Target, a DUF1971 domain-containing protein from Alphaproteobacteria: MSDPDIQVSRAQPYRSTPIFDENSLPVALRERHDTKPGVWGLIRVLEGRLKLTILDPLYEAILEPDRPGVVIPQQPHFVTPIGAMKMQVDFYKEPPSTEP

Starting antibody Fv, with heavy chain (HC) and light chain (LC) each numbered sequentially: VH: QVQLQESGPGLVKPSETLSLTCSVSGASISDDYWIWIRQPAGKGLEWIGRFGSPDNIKYNPSLRSRVTMSVDTSKNQFSLKLTSVTAADTAVYYCARSEDPDEGSMEADYWGQGTLVTVSS VL: DIQMTQSPATLSASVGDRVSITCRASQSVGSFLAWYQQKPGKAPKLLIYKASTLQSGVPSRFSGSGSGSEFTLTISSLQPDDFAIYYCQQNWDAPYTFGQGTKVEIK

The two are predicted to dock like this:
């Protein structure tokens, strides 16, 4: 039965990292790692620039405040600060929306 | 609730291989990070290593030449092998879990009860 | 390896006292520091992670503070159940090393 008041739920994160800057971003996130099965990551840049490297298939993207990155479950990747920056990762049990 | 149980021989002879298994219930071994930690009698805790995924395993450099960790997903178990043991390897061995999806946080939120392994002839 | 140094080694206090334990890292670990409690014959129990976040089920009398290379665990009103050894652990870079421990004795 379809209820006209039912709205499609937007994906909501169940957990987020602290906000990191180029000095506080831990070593583990700067090296090859992945998320657990069934867990998406939305990498948001709050200030500055951050390079996202996806390892399989190999691809790089420069992330900015208006250009977040998405990692799919178990996708090997790492991030590299480009100068001063601030960032945060949101974790989801379903595909996240990238719209602000 | 998540439960972890270490098993293996309590006595190992010098130069032999210490083998331990951690049986996990209440969670899937593939969902979390899995950790081995040991504690010699009357001493502090030593981190041995952790298993995140087949391509994401880290070992303590002081033990790297002698240590192997592995996972058997069909049995929901993860294992530790430590080769060429000496009396210095006598300790209580704990398996542990990290549920935190933050890839830079490896705190152990659930621990097994621990199993004493004595290296003696 | 990052060395973690705790002080004091032993702390004696009365029920109701406010007690503090410090943990110093040999280099900055950001906020990636955890605190554990271990009672005799038992496994450690996580109290605090990410320096100041209280683990679910841990009494609110426990709190953590600090960042970088110096951290403090505080018990605001010591209870009989708090007699234990306390360990800090850095989670910044592997190997994820522990402090040597602080024994809290109840008078």
């Amino acid at each position: 039965m379809s209820d006209p008041d039912i709205q499609v739920s937007r994906a909501q994160p169940y957990r987020s990292t602290p906000i990191f800057d180029e000095n506080s971003l831990p070593v583990a996130l700067r090296e090859r790692h992945d998320t657990k099965p069934g867990v998406w990551g939305l990498i948001r840049v709050l200030e500055g620039r951050l390079k996202l490297t996806i390892l399989d298939p190999l691809y790089e993207a420069i992330l900015e405040p208006d250009r977040p990155g998405v990692v799919i479950p178990q996708q090997p990747h790492f991030v590299t600060p480009i100068g001063a920056m601030k960032m945060q990762v949101d974790f989801y049990k379903e595909p996240p929306s990238t719209e602000p | 609730q998540v439960q972890l149980q270490e098993s293996g021989p309590g006595l190992v002879k010098p130069s032999e291989t210490l083998s331990l298994t951690c049986s996990v219930s209440g969670a899937s071994i593939s969902d979390d990070y899995w950790i081995w930690i040991r504690q010699p009698a009357g001493k502090g805790l030593e981190w041995i290593g952790r298993f995140g995924s087949p391509d994401n395993i880290k070992y303590n450099p002081s033990l790297r030449s002698r240590v192997t960790m592995s996972v058997d997903t069909s049995k929901n178990q993860f294992s530790l092998k430590l080769t060429s043991v000496t009396a210095a390897d006598t300790a209580v061995y704990y398996c542990a879990r990290s549920e935190d999806p933050d890839e830079g946080s490896m705190e152990a939120d659930y621990w097994g009860q621990g199993t004493l392994v004595t290296v003696s002839s | 390896d990052i060395q973690m140094t705790q002080s004091p080694a032993t702390l004696s206090a009365s029920v109701g006292d406010r007690v503090s334990i410090t943990c110093r890292a040999s280099q900055s670990v950001g906020s990636f520091l955890a605190w554990y409690q271990q009672k005799p014959g038992k496994a450690p129990k996580l109290l605090i992670y990410k320096a100041s976040t209280l683990q679910s089920g841990v009494p609110s009398r426990f709190s953590g503070s600090g960042s970088g290379s110096e951290f403090t665990l505080t018990i605001s009103s010591l209870q009989p159940d708090d007699f234990a050894i306390y360990y800090c652990q850095q989670n910044w870079d592997a190997p994820y090393t522990f402090g040597q421990g602080t024994k809290v004795e109840i008078k």

All structures and effects described here are predictions from models, and none has been checked by experiment.

## Mutant 1: LC W92F

LC W92F, in CDR-L3, is predicted to be advantageous. Like tryptophan, phenylalanine lies against target Ser24, Leu25, Pro26 and Val27, but its backbone also hydrogen-bonds to that of Val27. The smaller ring may let the two main chains approach. This mutant becomes the baseline.

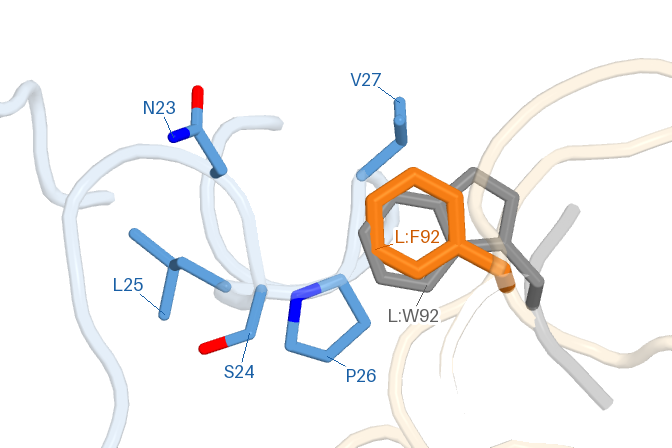
LC W92F beside target Asn23 to Val27, with the old side chain gray, the new one orange and target residues blue. Each close-up shows one of several predicted models, with close polar atoms joined by dashes; the text follows the consensus of the predictions, so the two can differ.

## Mutant 2: LC F92Y

LC F92Y is computed to be unfavorable. Tyrosine hydrogen-bonds to the backbone of target Leu25 but gives up the Val27 backbone bond and the Ser24 contact. Salt bridges from HC Asp32 to target Lys36 and HC Asp55 to target Arg32 also disappear, so accommodating the hydroxyl may shift the whole antibody. LC Phe92 stays.

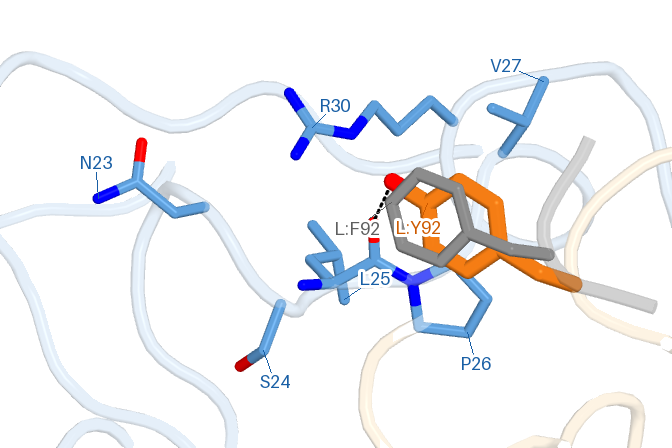
LC F92Y with target Asn23 to Val27 and Arg30.

## Mutant 3: HC E103F, LC F92Y

Together, HC E103F and LC F92Y are predicted to be damaging. In CDR-H3, HC Glu103 trades a salt bridge with target Arg15 for phenylalanine's hydrophobic contacts with Leu29 and Phe91. LC Tyr92 again lacks the Val27 backbone bond. Since F92Y is unfavorable alone, the effect of E103F is unresolved. Neither is kept.

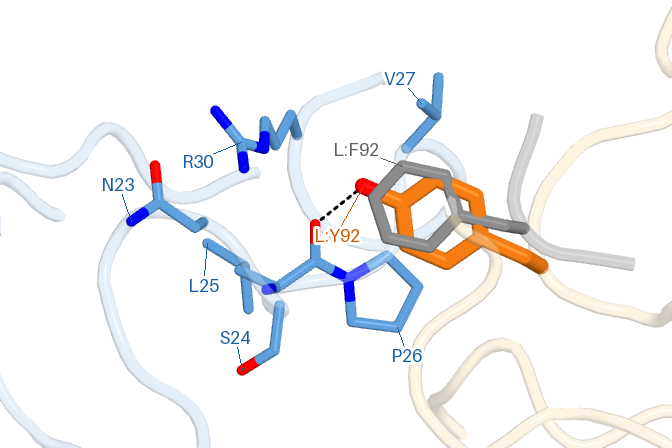
LC F92Y near target Asn23 to Val27 and Arg30.

## Mutant 4: HC G104R

The prediction for HC G104R is strongly damaging. The CDR-H3 glycine grazes target Pro26, Ala28 and Leu29, whereas the mutant cannot be placed reliably. A long, charged side chain may not fit this nonpolar spot, or the loop may need glycine's flexibility. Glycine remains.

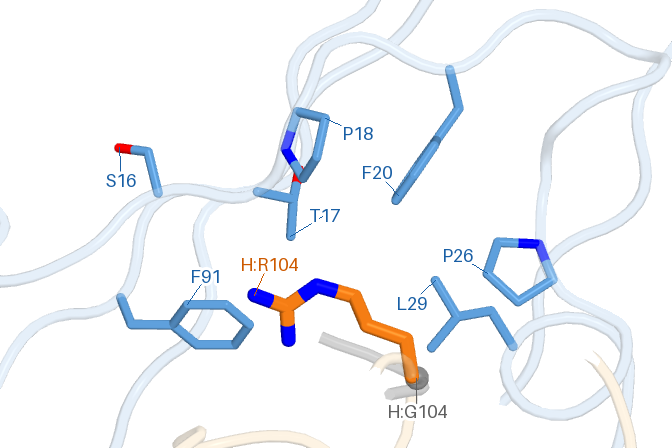
HC G104R among target residues including Phe20, Pro26, Leu29 and Phe91.

## Mutant 5: HC S30T, HC D32R

HC S30T and HC D32R, both in CDR-H1, are predicted to be tolerated, with no clear change. HC Thr30 brushes target Pro37, where serine had no steady contact. HC Arg32 replaces aspartate's salt bridge to target Lys36 with one to Asp34 and hydrogen-bonds to the Thr35 backbone. This target loop offers both charges, so the exchange may simply break even. The baseline is unchanged.

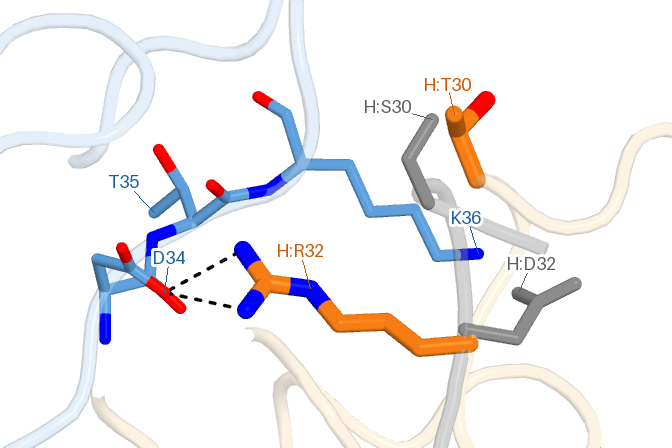
HC D32R and HC S30T with target Asp34, Thr35 and Lys36.

## Mutant 6: HC Y33R

HC Y33R, in CDR-H1, is computed to be favorable. The baseline tyrosine only skims target His33. Arginine forms a salt bridge with target Asp34, hydrogen-bonds to its backbone and rests against Lys36, so its length and charge seem to suit this loop. HC Asn56 and HC Pro101 also gain hydrogen bonds to the backbones of target Arg32 and Lys36, respectively. This is the new baseline.

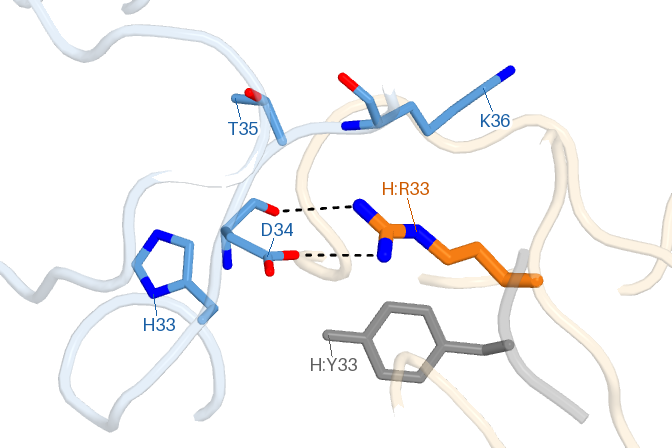
HC Y33R beside target His33 to Lys36.

## Mutant 7: HC E103S

HC E103S is computed to be highly unfavorable. In the current baseline, the glutamate leans on target His33, close to the like-charged Asp34. Serine removes that potential repulsion but makes only glancing contacts, while HC Arg33 loses target Lys36 and HC Asn56 loses its bond to Arg32. Glutamate may help position the surrounding loops, and it is retained.

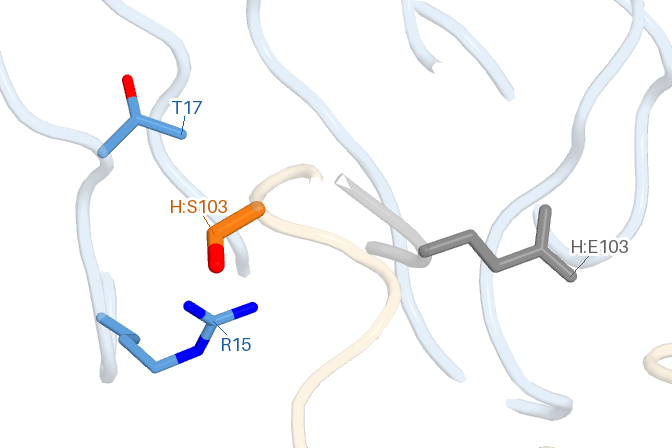
HC E103S near target Arg15 and Thr17, with the old binder overlaid on the new pose.

## Mutant 8: HC S53N, HC E103S

Combining HC S53N with HC E103S is predicted to be very damaging. In CDR-H2, asparagine turns a faint contact with target Asp34 into a hydrogen bond. However, HC Ser103 again loses the hold on target His33, and HC Glu99 no longer hydrogen-bonds to Lys36. The new bond does not appear to compensate, and both mutations are dropped.

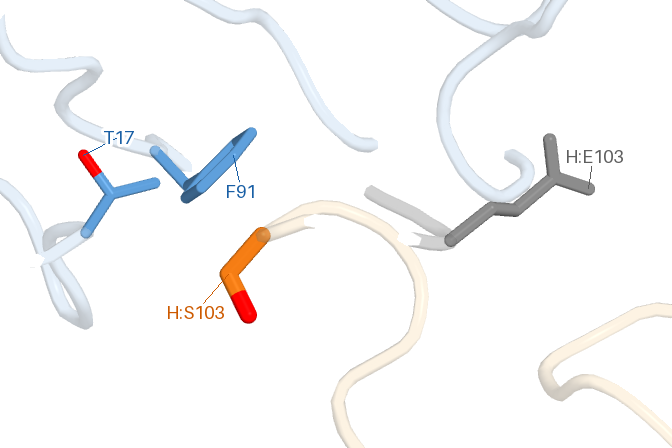
HC E103S near target Thr17 and Phe91, with the old binder overlaid on the new pose.

## Mutant 9: HC E103S, HC E107T

HC E103S paired with HC E107T is computed to be strongly unfavorable. HC Ser103 once more engages the target only loosely, and threonine loses the marginal contact of HC Glu107 with target Arg15. E103S alone is enough for a large loss, so little can be inferred about E107T. The baseline stands.

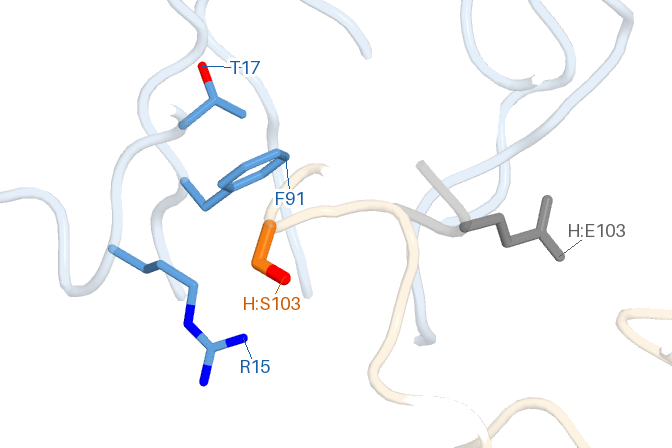
HC E103S near target Arg15, Thr17 and Phe91, with the old binder overlaid on the new pose.

## Mutant 10: HC R33Y, HC D102M

HC R33Y with HC D102M is predicted to be severely damaging. Tyrosine keeps contact with target Lys36 but loses arginine's bonds to Asp34. In CDR-H3, methionine adds target His33 to aspartate's contacts with Leu29 and Phe91, yet HC Glu103 loses His33 and HC Pro101 its Lys36 backbone bond. Methionine may displace its neighbors, although undoing the favorable Y33R probably contributes too. Neither is adopted.

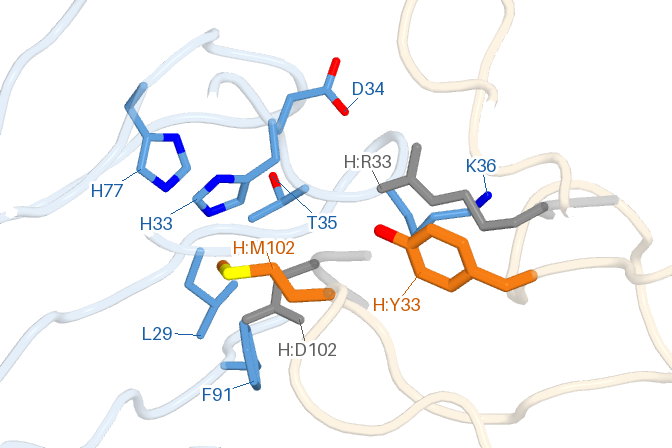
HC D102M and HC R33Y with target residues including Leu29, His33, Asp34, Lys36 and Phe91.

## Mutant 11: HC R33K, LC K50R

The pair HC R33K and LC K50R is computed to be unfavorable. HC Lys33 preserves the salt bridge to target Asp34 but not the hydrogen bond to its backbone. In CDR-L2, arginine, like lysine, touches target Pro18 and sits near the like-charged Arg15. The lost bond may matter, but the two effects cannot be separated. The baseline holds.

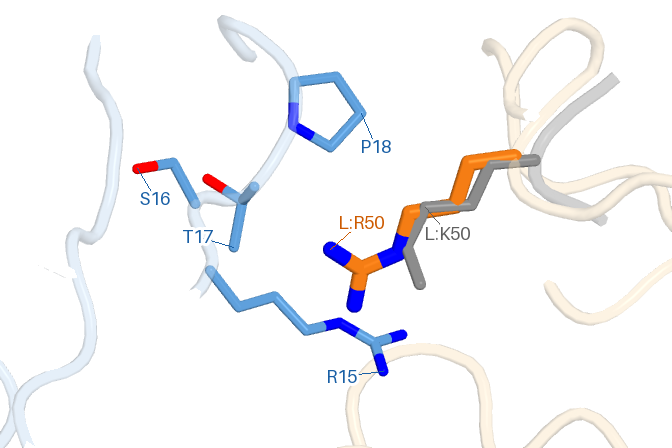
LC K50R beside target Arg15 to Pro18.

## Mutant 12: HC R33T, LC G30E

HC R33T plus LC G30E is predicted to be damaging. The short threonine loses the bonds to target Asp34 and hardly reaches Lys36, and hydrogen bonds around it rearrange. In CDR-L1, glutamate meets target Asn23 and Ser24, where glycine only grazed Ser24. That added contact may not offset the losses on the HC side. Both are discarded.

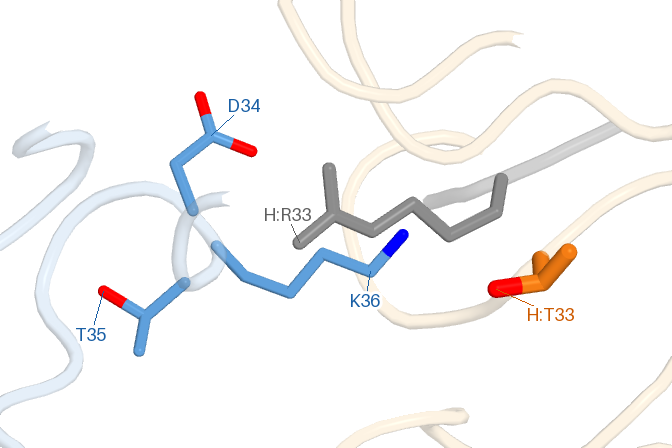
HC R33T with target Asp34, Thr35 and Lys36.

## Mutant 13: HC S105I

HC S105I is computed to be very unfavorable. The CDR-H3 serine has no steady target contact, isoleucine just brushes target Thr17, and HC Asp102 loses Leu29. These small changes do not explain so large an effect, though a branched side chain could alter the loop's shape. Serine stays.

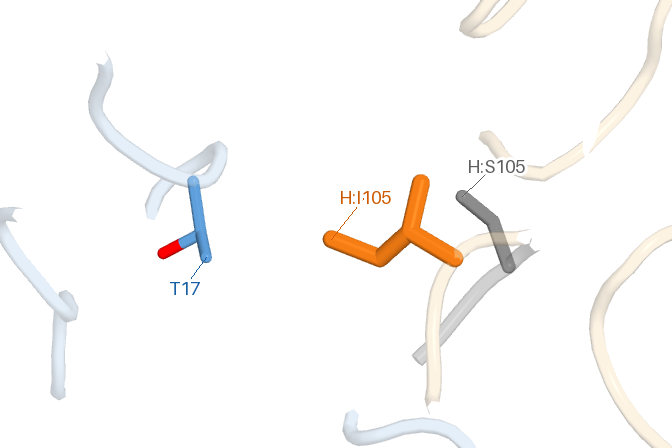
HC S105I near target Thr17.

## Mutant 14: HC S53N

On its own, HC S53N is predicted to be tolerated, with essentially no effect. Asparagine, like serine, only skims target Asp34, without the hydrogen bond seen in mutant 8. This supports E103S as the cause of that mutant's loss. The baseline does not change.

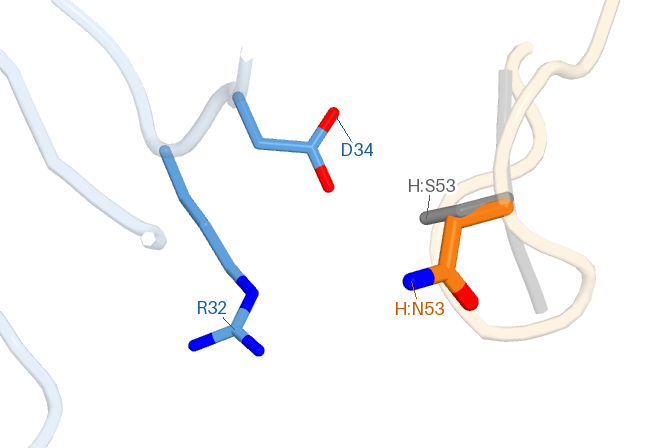
HC S53N near target Arg32 and Asp34.

## Mutant 15: HC R33Y, LC F32M

HC R33Y with LC F32M is predicted to be highly advantageous. Tyrosine gives up target Asp34 but lies along Lys36 and hydrogen-bonds to its backbone. In CDR-L1, methionine keeps phenylalanine's contacts with target Pro18, Phe20 and Pro26. The HC Ser98 backbone gains a bond to target Lys36, and LC Tyr49 reaches Arg15.

This sequence differs from the lower-ranked mutant 1 only by F32M, which points to methionine as the source of the gain. Its flexible chain may fit the hydrophobic patch better than a rigid ring. Both mutations enter the baseline.

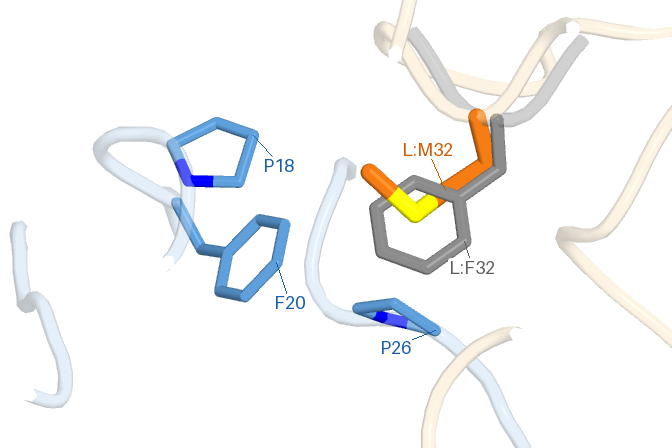
LC F32M against target Pro18, Phe20 and Pro26.

## Mutant 16: HC P101V

HC P101V is computed to be strongly unfavorable. The CDR-H3 proline contacts target Arg15 and Phe91 and shares a backbone hydrogen bond with Lys36. Valine engages only Arg15, and the bonds from HC Tyr33 and HC Ser98 to Lys36 vanish too. Proline's ring probably holds the loop in a shape that supports this network, and it is kept.

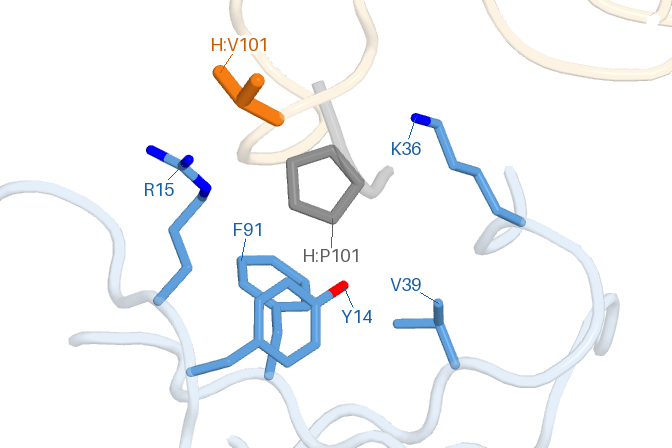
HC P101V with target Tyr14, Arg15, Lys36, Val39 and Phe91.

## Mutant 17: HC Y33L

HC Y33L is predicted to be very damaging. Leucine scarcely reaches target Lys36 and cannot supply tyrosine's hydrogen bond. HC Asn56 loses target Arg32, and LC Met32 loses Pro18. The position seems to need reach and a polar tip. Tyrosine remains.

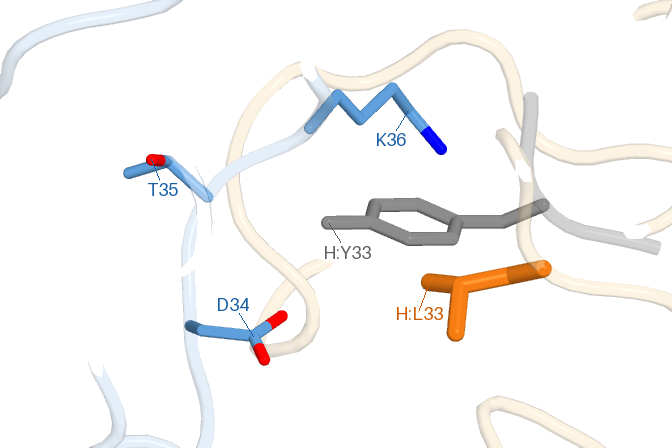
HC Y33L beside target Asp34, Thr35 and Lys36.

## Overall design

Mutant 15 is the best design and is predicted to be far more favorable than the start. Its net mutations are LC F32M and LC W92F.

Final sequence: VH: QVQLQESGPGLVKPSETLSLTCSVSGASISDDYWIWIRQPAGKGLEWIGRFGSPDNIKYNPSLRSRVTMSVDTSKNQFSLKLTSVTAADTAVYYCARSEDPDEGSMEADYWGQGTLVTVSS VL: DIQMTQSPATLSASVGDRVSITCRASQSVGSMLAWYQQKPGKAPKLLIYKASTLQSGVPSRFSGSGSGSEFTLTISSLQPDDFAIYYCQQNFDAPYTFGQGTKVEIK

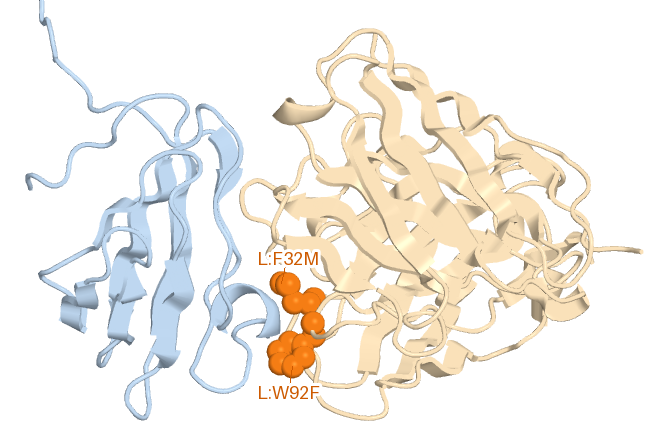
The final complex, with the target pale blue, the binder pale orange and side chains that differ from the start as orange spheres.

## What the predictions favor

Against the target's nonpolar surface at Pro18, Phe20, Pro26 and Val27, the predictions favor methionine over phenylalanine at LC 32, and phenylalanine over tryptophan or tyrosine at LC 92.

At the target loop from Glu31 to Lys36, they favor a long hydrogen-bond donor at HC 33: arginine in the LC Phe32 background, with tyrosine also working well alongside LC Met32. Salt bridges join HC Asp32, Asp55 and Lys58 to target Lys36, Arg32 and Glu31, respectively, and HC Asp100 to target Arg15, although their individual value is not isolated.

In CDR-H3, they favor keeping HC Pro101, Glu103, Gly104 and Ser105. The substitutions to avoid are valine at HC 101, serine at HC 103, bulky residues at HC 104 or 105, and leucine at HC 33. An added local contact tends not to pay when hydrogen bonds to the target backbone are lost with it.